Editing a nanobody against a Rap1a immunity protein domain, one trial at a time

The target is the Rap1a immunity protein domain-containing protein from Pseudoduganella plicata.

Target sequence: MTGQRLIHDMKADPRTGHNAVQRERAMGYLDGVMDAGAGTIWCPGRKDIPHELNYEVTDDIALLGPEKLKGNAAQLVLAALAAHYPCKPSRGKQ
Starting nanobody, with residues counted straight along the chain: QVQLVESGGGLVQAGGSLRLSCAASGSNFLLPDVGWYRQAPGKQRELVAVIKISGRTDYADSVEGRSTISSDNAKNTVYLQLSSLKPEDTAVYYCNAAALLLGPGLTVGDYWGQGTQVTVSS

Co-folded model of the target and the binder:
């Protein structure tokens, strides 16, 4: 799916039954992508990973603008995760 | 593979400005994290500025208020605008990127450019 579709489905009002189904599908998509990249693309070994990581990643992707959001949602998710939880130490901050 | 090429360095008078560019090239990649570093002769390399794919930025204290990091996603290029330049800003400036490679064997690599010389005269 596109980044735009992922953002739309994650941010839709869940009180509507159709939106709730779409949002659950988007959550499963995010979970699958995060699992596939864990330990190689991003490193969840840090102890302070928030329970709302799916929403945090969604908010970061939403900031990319419409041209980037036409891209592959899985790739955008992995790039956002790699920025938050790199497998290497943060740049210049030790 | 990703290649980073810096440009825009040169000789400039104190108080002047320069815009450094870091052009990333390669096939099928994203840049979660791009940073500018500098190294003066006899000194350790230091972070100058960083930009995340989200657009979030962070700056070293030594250049805060005198530098701006930005990106042009369409060109895969990151810029460092330096202003109010001082002789102590003289250094080789390096671009460094975490690159997500989207080919077979999906990985994140760490890449460095060759550097561009900035010389601030006095």
């Amino acid at each position: 799916m596109t980044g735009q579709r992922l953002i739309h489905d994650m941010k839709a009002d869940p009180r509507t039954g159709h939106n709730a189904v779409q949002r659950e599908r988007a959550m499963g998509y995010l979970d699958g992508v995060m699992d596939a990249g864990a330990g190689t693309i991003w490193c969840p070994g840090r102890k302070d990973i928030p329970h709302e990581l799916n929403y945090e990643v969604t908010d970061d992707i939403a900031l990319l603008g419409p041209e980037k959001l036409k891209g592959n949602a899985a790739q955008l998710v992995l790039a956002a995760l790699a920025a938050h939880y790199p497998c290497k130490p943060s740049r210049g901050k030790q | 593979q990703v290649q980073l090429v810096e440009s825009g360095g040169g000789l400039v008078q104190a108080g002047g400005s320069l815009r450094l560019s870091c052009a990333a090239s390669g096939s099928n990649f994203l840049l979660p994290d791009v940073g500018w570093y500098r190294q003066a002769p006899g000194k350790q390399r230091e972070l100058v500025a960083v930009i995340k794919i989200s657009g979030r930025t962070d700056y070293a204290d030594s250049v805060e208020g005198r530098s701006t990091i930005s990106s042009d996603n369409a060109k895969n290029t990151v810029y460092l605008q330096l202003s109010s330049l001082k002789p102590e800003d003289t250094a080789v400036y390096y671009c460094n990127a975490a690159a997500l490679l989207l080919g077979p064997g999906l990985t994140v690599g760490d890449y460095w450019g060759q550097g561009t010389q900035v010389t601030v005269s006095s």

All structures and binding effects described here come from computer prediction; none has been measured at the bench.

Trial 1. The starting nanobody is the first working design, and the edit is p.Arg56Ser, in CDR2. Arg56 forms a salt bridge with the target's Asp60. Computationally, the binder carrying p.Arg56Ser binds unfavorably compared with the working design, so Arg56 stays. The model gives no dependable placement for Ser56. Serine is short and uncharged, so it cannot replace the charge pair with Asp60, which may account for part of the loss in this design.

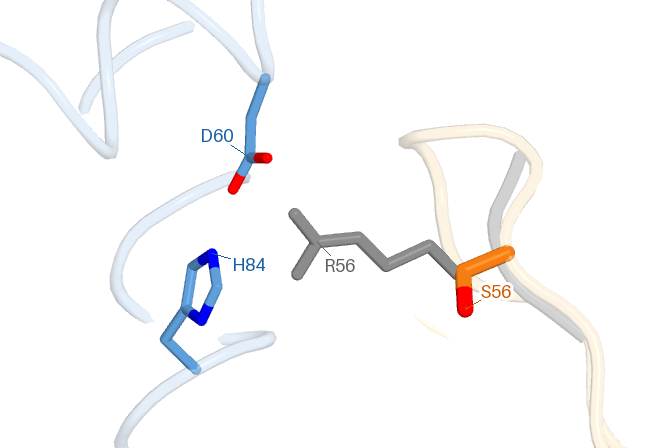
Close-up of p.Arg56Ser beside target residues Asp60 and His84, with the old side chain in gray, the new one in orange and the target's residues in blue. Throughout, dashed lines are the polar contacts of just the one model drawn; some don't hold up in repeat predictions, and the text doesn't count them.

Trial 2. Two edits go in together: p.Pro32Met in CDR1 and p.Leu100Val in CDR3. Pro32 lies against the target's Ala79, Ala82 and Ala83, while Leu100 covers Ile41, Leu78 and Ala79. With both edits in place, the target is predicted to be engaged worse than by the working design, and neither is kept. The new contacts cannot be read with confidence. Valine is smaller than leucine and may fill the nonpolar surface less well, but the pair was not separated, so the loss cannot be assigned to either edit.

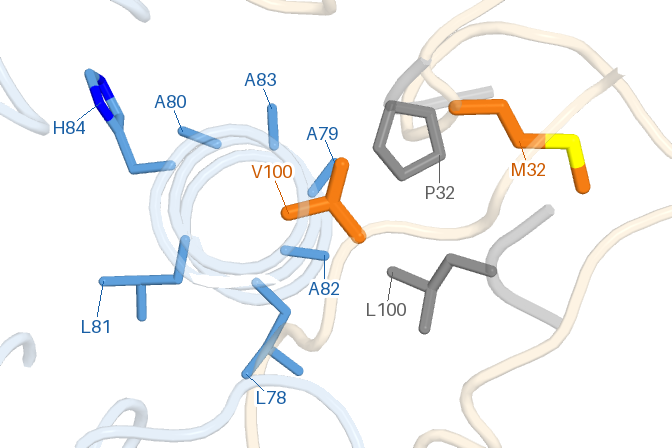
Close-up of p.Pro32Met and p.Leu100Val, laid onto the earlier design's pose, with target residues Leu78 to His84.

Trial 3. The edit is p.Leu106Tyr, in CDR3. Leu106 makes only slight contact with the target's Ile41 and Leu78. For p.Leu106Tyr, predicted binding to the target is higher, and Tyr106 joins the working design. The new side chain rests against Ile41, Gln75 and Leu78 and hydrogen-bonds to Gln75. A likely reason is that tyrosine pairs a broad aromatic ring with a polar group, which suits a patch where nonpolar residues sit next to a glutamine.

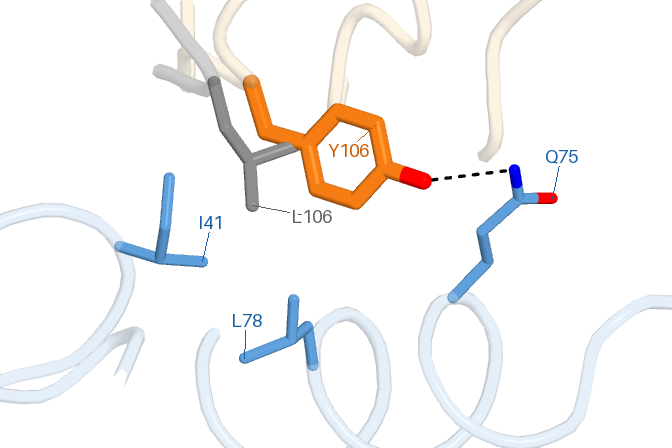
Close-up of p.Leu106Tyr with target residues Ile41, Gln75 and Leu78.

Trial 4. The edit is p.Asn96Leu, in CDR3. Asn96 hydrogen-bonds to the target's Arg91 and also lies against it. Variant p.Asn96Leu is annotated, on prediction alone, as strongly affinity-lowering, and Asn96 is retained. No trustworthy pose shows where Leu96 goes. Leucine's side chain is nonpolar and cannot hydrogen-bond to the charged Arg91, which probably contributes to the loss.

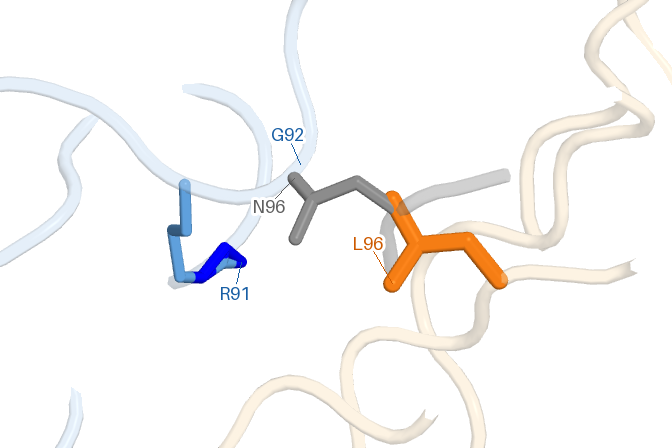
Close-up of p.Asn96Leu with target residues Arg91 and Gly92.

Trial 5. The edits are p.Ile53Leu in CDR2 and p.Tyr106Thr in CDR3. Ile53 sits against the target's Ala79. Tyr106 covers Ile41, Gln75 and Leu78 and hydrogen-bonds to Gln75. Versus the working design, the double variant is predicted to bind far worse, and both edits are dropped. The model is too unsure to show the replacement contacts. Threonine has no aromatic ring and much less surface than tyrosine, a plausible part of the cost, though the share due to Leu53 is unknown.

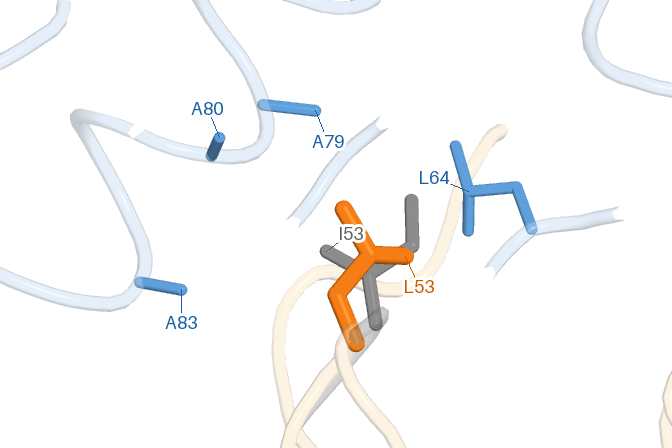
Close-up of p.Ile53Leu with target residues Leu64, Ala79, Ala80 and Ala83.

Trial 6. The edits are p.Gly35Leu in CDR1 and p.Tyr106Trp in CDR3. Gly35 only grazes the target's Arg91, and Tyr106 holds the same contacts as before. The double variant binds the target far worse, probably, if the model is right, and the working design is unchanged. Again the new side chains have no reliable placement. Both replacements are bulkier than the residues they displace, so crowding is possible, but nothing here shows which of the two matters.

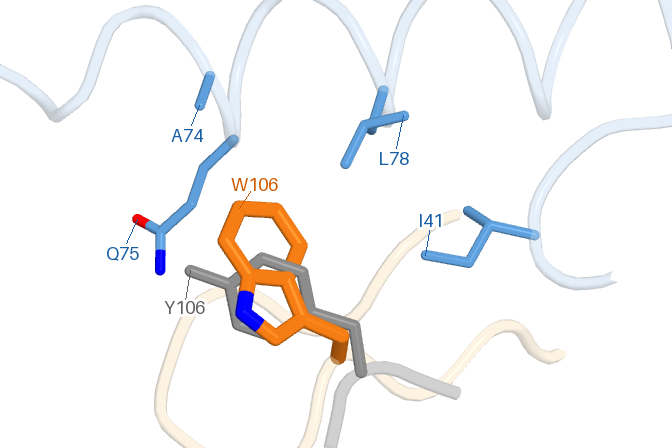
Close-up of p.Tyr106Trp with target residues Ile41, Ala74, Gln75 and Leu78.

Trial 7. Two CDR3 edits are combined: p.Gly105Ile and p.Asp110Glu. Gly105 has no lasting contact with the target, whereas Asp110 forms a salt bridge with the target's Arg91. Computationally, the binder carrying both edits binds favorably compared with the working design, and both are carried forward. The contacts do not explain this. Ile105 still makes no stable contact, Glu110 only brushes Arg91, Arg56 loses its salt bridge with Asp60, and Tyr106 no longer rests against Ile41. The gain belongs to the pair, with its cause left open.

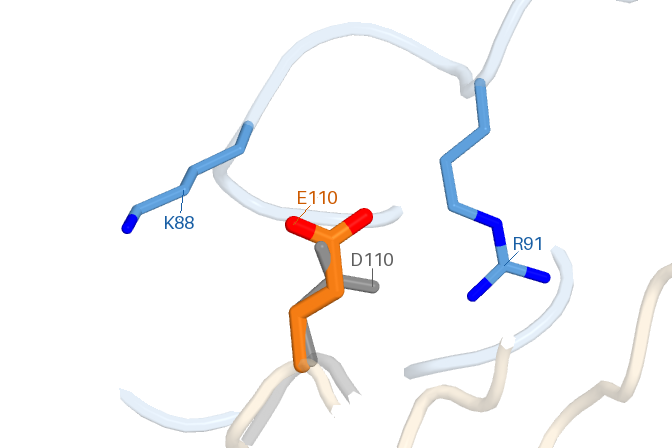
Close-up of p.Asp110Glu with target residues Lys88 and Arg91.

Trial 8. The edit is p.Leu102Thr, in CDR3. Leu102 lies against the target's Gln75. With p.Leu102Thr in place, the target is predicted to be engaged far worse than by the working design, so Leu102 remains. The pose of Thr102 is too uncertain to interpret. Threonine is smaller and more polar than leucine, and the lost nonpolar bulk is a reasonable suspect.

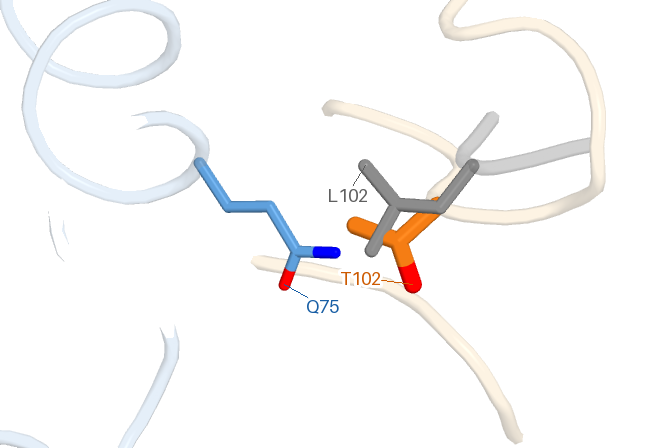
Close-up of p.Leu102Thr with target residue Gln75.

Trial 9. The edits are p.Arg56Lys in CDR2 and p.Tyr106Leu in CDR3. In the current working design, Arg56 just touches the target's His84, while Tyr106 contacts Gln75 and Leu78 and hydrogen-bonds to Gln75. For this pair, predicted binding to the target is lower, and neither edit is kept. Lys56 has no stable contact, and Leu106 makes only light contact with Ile41 and Leu78. Glu110 gains a salt bridge with the target's Lys88, evidently without making up the difference. Leucine cannot supply tyrosine's hydrogen bond, which may matter, but the two edits are still entangled.

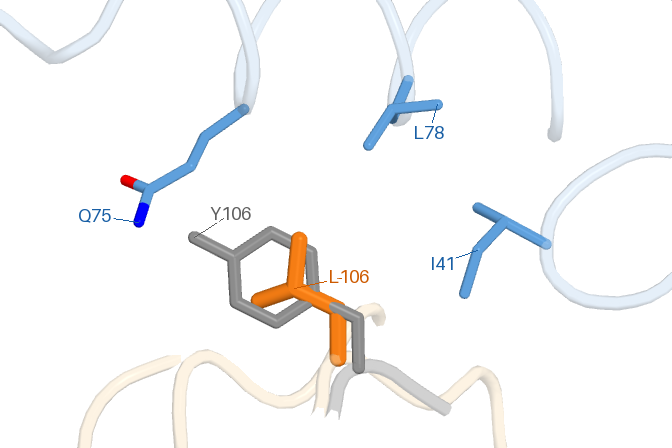
Close-up of p.Tyr106Leu, from the trial that also carries p.Arg56Lys, with target residues Ile41, Gln75 and Leu78.

Trial 10. Two CDR1 edits are paired: p.Leu30Ile and p.Gly35Asn. Leu30 lies against the target's Gln75 and Ala79, and Gly35 has no steady contact. The double variant is annotated as affinity-lowering by prediction, and both original residues stay. Ile30 keeps the contacts of Leu30, Asn35 gains none, and Arg56 even regains its salt bridge with Asp60. The contacts therefore give no reason for the loss.

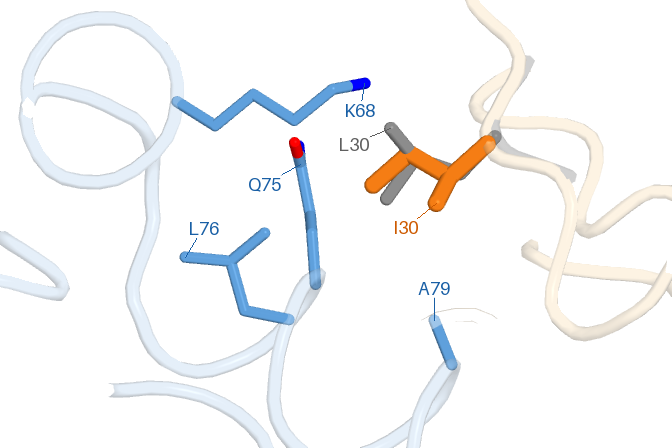
Close-up of p.Leu30Ile with target residues Lys68, Gln75, Leu76 and Ala79.

Trial 11. The edit is p.Leu102Phe, in CDR3, at the position that rests on the target's Gln75. Versus the working design, p.Leu102Phe is predicted to bind about equally well, and Leu102 is retained. Phe102 also rests on Gln75. Elsewhere, Val50 now lies against Arg91, Asn76 hydrogen-bonds to Lys68, and Tyr106 reaches Ile41 again, yet these additions bring no clear predicted gain. Leucine and phenylalanine are both large and nonpolar, which may be why they are interchangeable here when threonine is not.

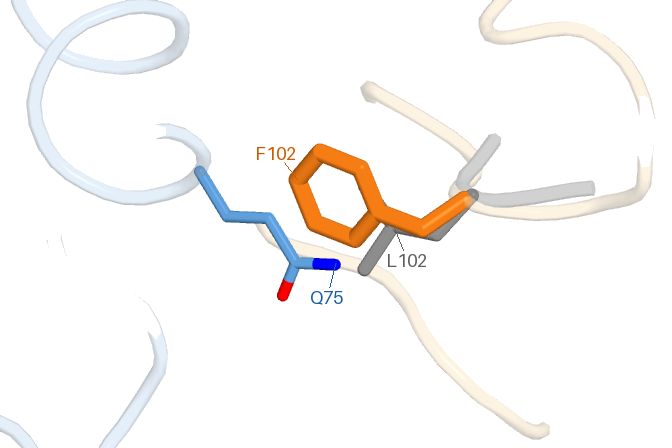
Close-up of p.Leu102Phe with target residue Gln75.

Trial 12. The edit is p.Tyr106Thr, now on its own. Tyr106 contacts the target's Gln75 and Leu78 and hydrogen-bonds to Gln75. The p.Tyr106Thr variant binds the target worse, probably, according to the model, and Tyr106 stays. Thr106 makes only faint contact with Ile41 and Gln75, although Val50 comes to rest on Arg91. The smaller side chain likely gives up too much surface.

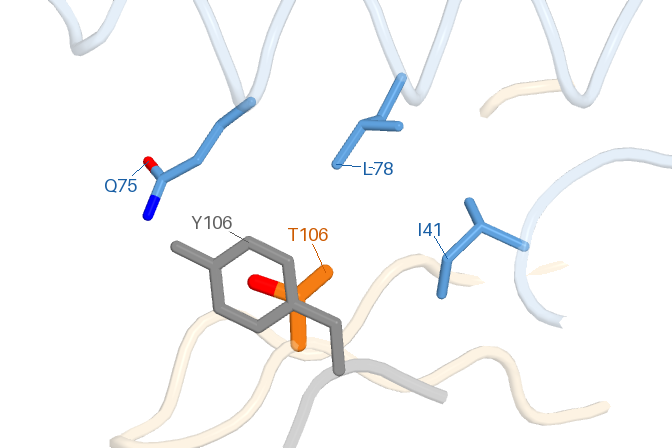
Close-up of p.Tyr106Thr with target residues Ile41, Gln75 and Leu78.

Trial 13. The edit is p.Tyr106Leu, this time without the change at position 56. The starting contacts of Tyr106 are those of the previous trial. Computationally, the binder carrying p.Tyr106Leu binds unfavorably compared with the working design, and tyrosine is retained. Leu106 only skims Ile41 and Leu78, and the hydrogen bond to Gln75 is gone. Arg56 regains its salt bridge with Asp60, but that does not rescue the variant. Leucine alone is thus enough to lower predicted binding, probably because it lacks tyrosine's polar group and ring.

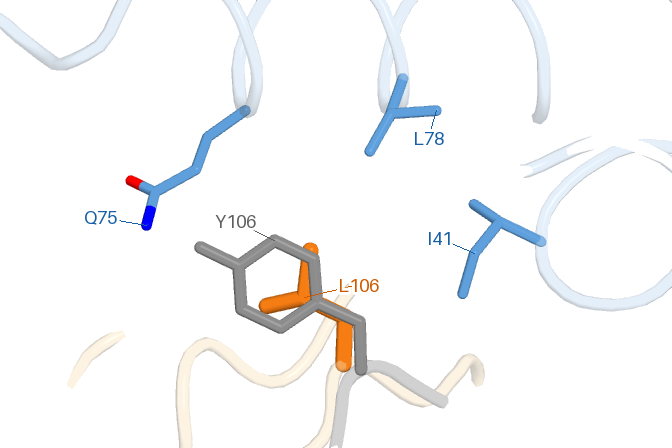
Close-up of p.Tyr106Leu as a single edit, with target residues Ile41, Gln75 and Leu78.

Trial 14. The edits are p.Ser54Gln in CDR2 and p.Ala98Gly in CDR3. Ser54 sits against the target's Asp60, and Ala98 lightly touches Arg91. With both edits in place, the target is predicted to be engaged far worse than by the working design, and both are discarded. No firm contacts can be read for either new residue. Glycine tends to make a loop more flexible, which might contribute, but the effects of the two edits cannot be told apart.

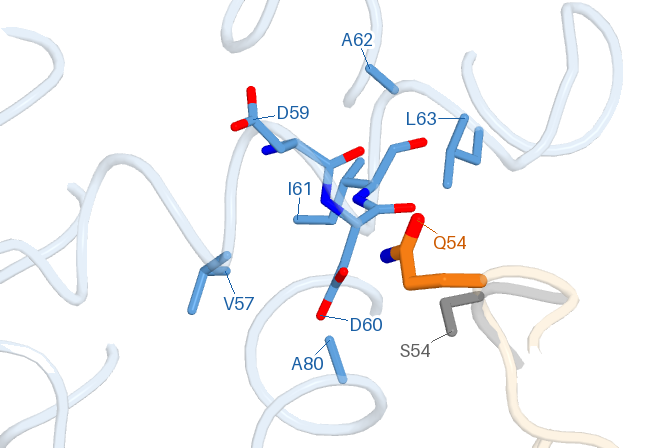
Close-up of p.Ser54Gln, laid onto the earlier design's pose, with target residues Val57, Asp59 to Leu63 and Ala80.

Trial 15. The edit is p.Ser54Met, in CDR2, where Ser54 touches the target's Asp60. For p.Ser54Met, predicted binding to the target is higher, and Met54 enters the working design. It rests against Asp60, Ala80 and His84. Arg56 now lies against His84 as well, and the backbone of Asn96 hydrogen-bonds to Arg91. Methionine's longer, nonpolar side chain probably helps by covering more of the target than serine can.

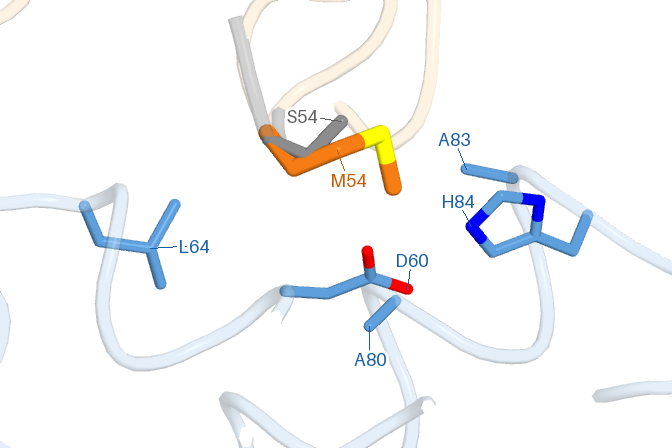
Close-up of p.Ser54Met with target residues Asp60, Leu64, Ala80, Ala83 and His84.

Trial 16. The edits are p.Arg56Trp in CDR2 and p.Asn96Ser in CDR3. Arg56 rests on the target's His84. Asn96 lies against Arg91 and hydrogen-bonds to it through both side chain and backbone. The double variant is annotated as strongly affinity-lowering, again by prediction, and the working design stands. The new contacts are not resolved with any confidence. Tryptophan is bulky and uncharged, and serine is shorter than asparagine; either change could be to blame.

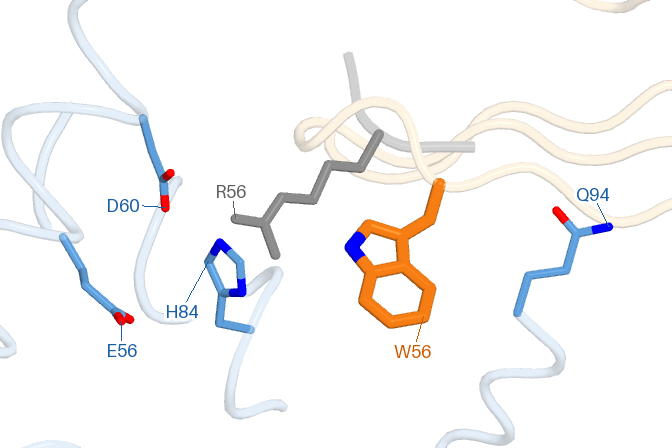
Close-up of p.Arg56Trp with target residues Glu56, Asp60, His84 and Gln94.

Trial 17. The edits are p.Asp33Thr in CDR1 and p.Arg56Glu in CDR2. Asp33 forms a salt bridge with the target's Arg91, and Arg56 rests on His84. Versus the working design, the double variant is predicted to bind better, and both edits are carried forward. Thr33 and Glu56 make only marginal contact, with Ala83 and His84 respectively. Asn96 loses its hydrogen bonds to Arg91, while Glu110 forms a salt bridge with that arginine and Trp112 lies against it. Removing Asp33's negative charge may leave Arg91 freer to pair with Glu110, though the separate contribution of Glu56 is unknown.

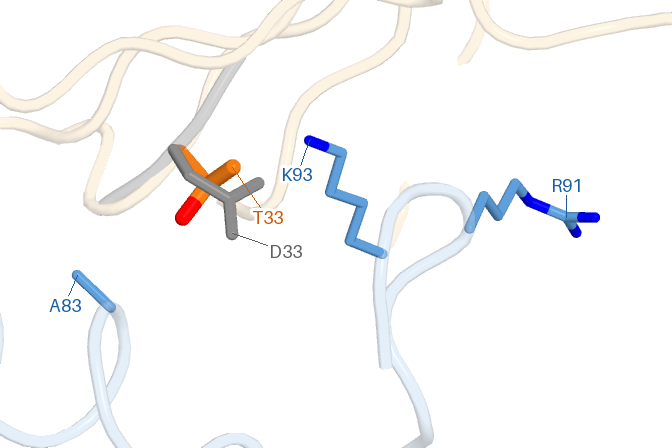
Close-up of p.Asp33Thr with target residues Ala83, Arg91 and Lys93.

The design from this last trial is the best overall, and it is predicted to bind far better than the starting nanobody. It carries p.Asp33Thr, p.Ser54Met, p.Arg56Glu, p.Gly105Ile, p.Leu106Tyr and p.Asp110Glu.

Final design: QVQLVESGGGLVQAGGSLRLSCAASGSNFLLPTVGWYRQAPGKQRELVAVIKIMGETDYADSVEGRSTISSDNAKNTVYLQLSSLKPEDTAVYYCNAAALLLGPIYTVGEYWGQGTQVTVSS

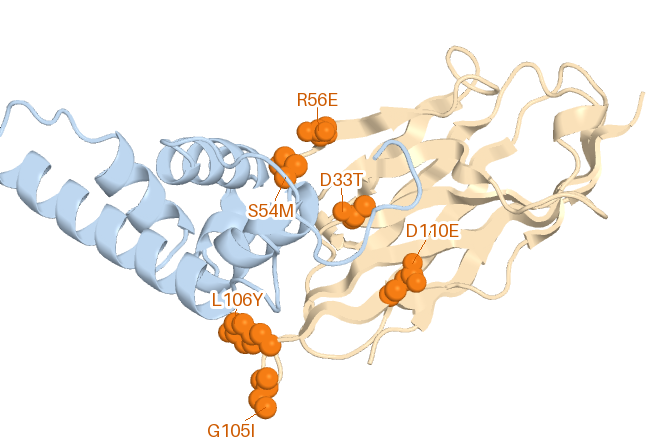
The whole final complex, with the target in pale blue, the binder in pale orange and the side chains that differ from the start as orange spheres.

What this target wants from a binder

The predictions favor a largely nonpolar surface across the target's helices, with charge placed at its edge. In CDR3, position 106 is the best tested: tyrosine is favored, while leucine and threonine each lower predicted binding on their own. Tryptophan was tried only alongside another edit. Position 102 favors a large nonpolar side chain, either leucine or phenylalanine, and threonine is one to avoid. At position 54, methionine is favored over serine; glutamine failed only in company with p.Ala98Gly, so it remains unsettled.

Leu30, Pro32, Ile53 and Leu100 also line the nonpolar contact in the final model. Their replacements were tested only in pairs, so keeping them is the cautious choice rather than a proven need.

Around the target's Arg91, the final model favors a negative charge from Glu110, with Tyr37 and Trp112 alongside, while Asp58 pairs with Lys93. Leucine at position 96 is best avoided, even though the hydrogen bonds of Asn96 are absent from the final model. Position 56 depends on context: serine is unfavorable in the starting design, yet glutamate appears in the best one, together with Thr33. A salt bridge to Asp60 is therefore not a dependable goal in itself, since it returned in two variants that were still predicted to bind worse.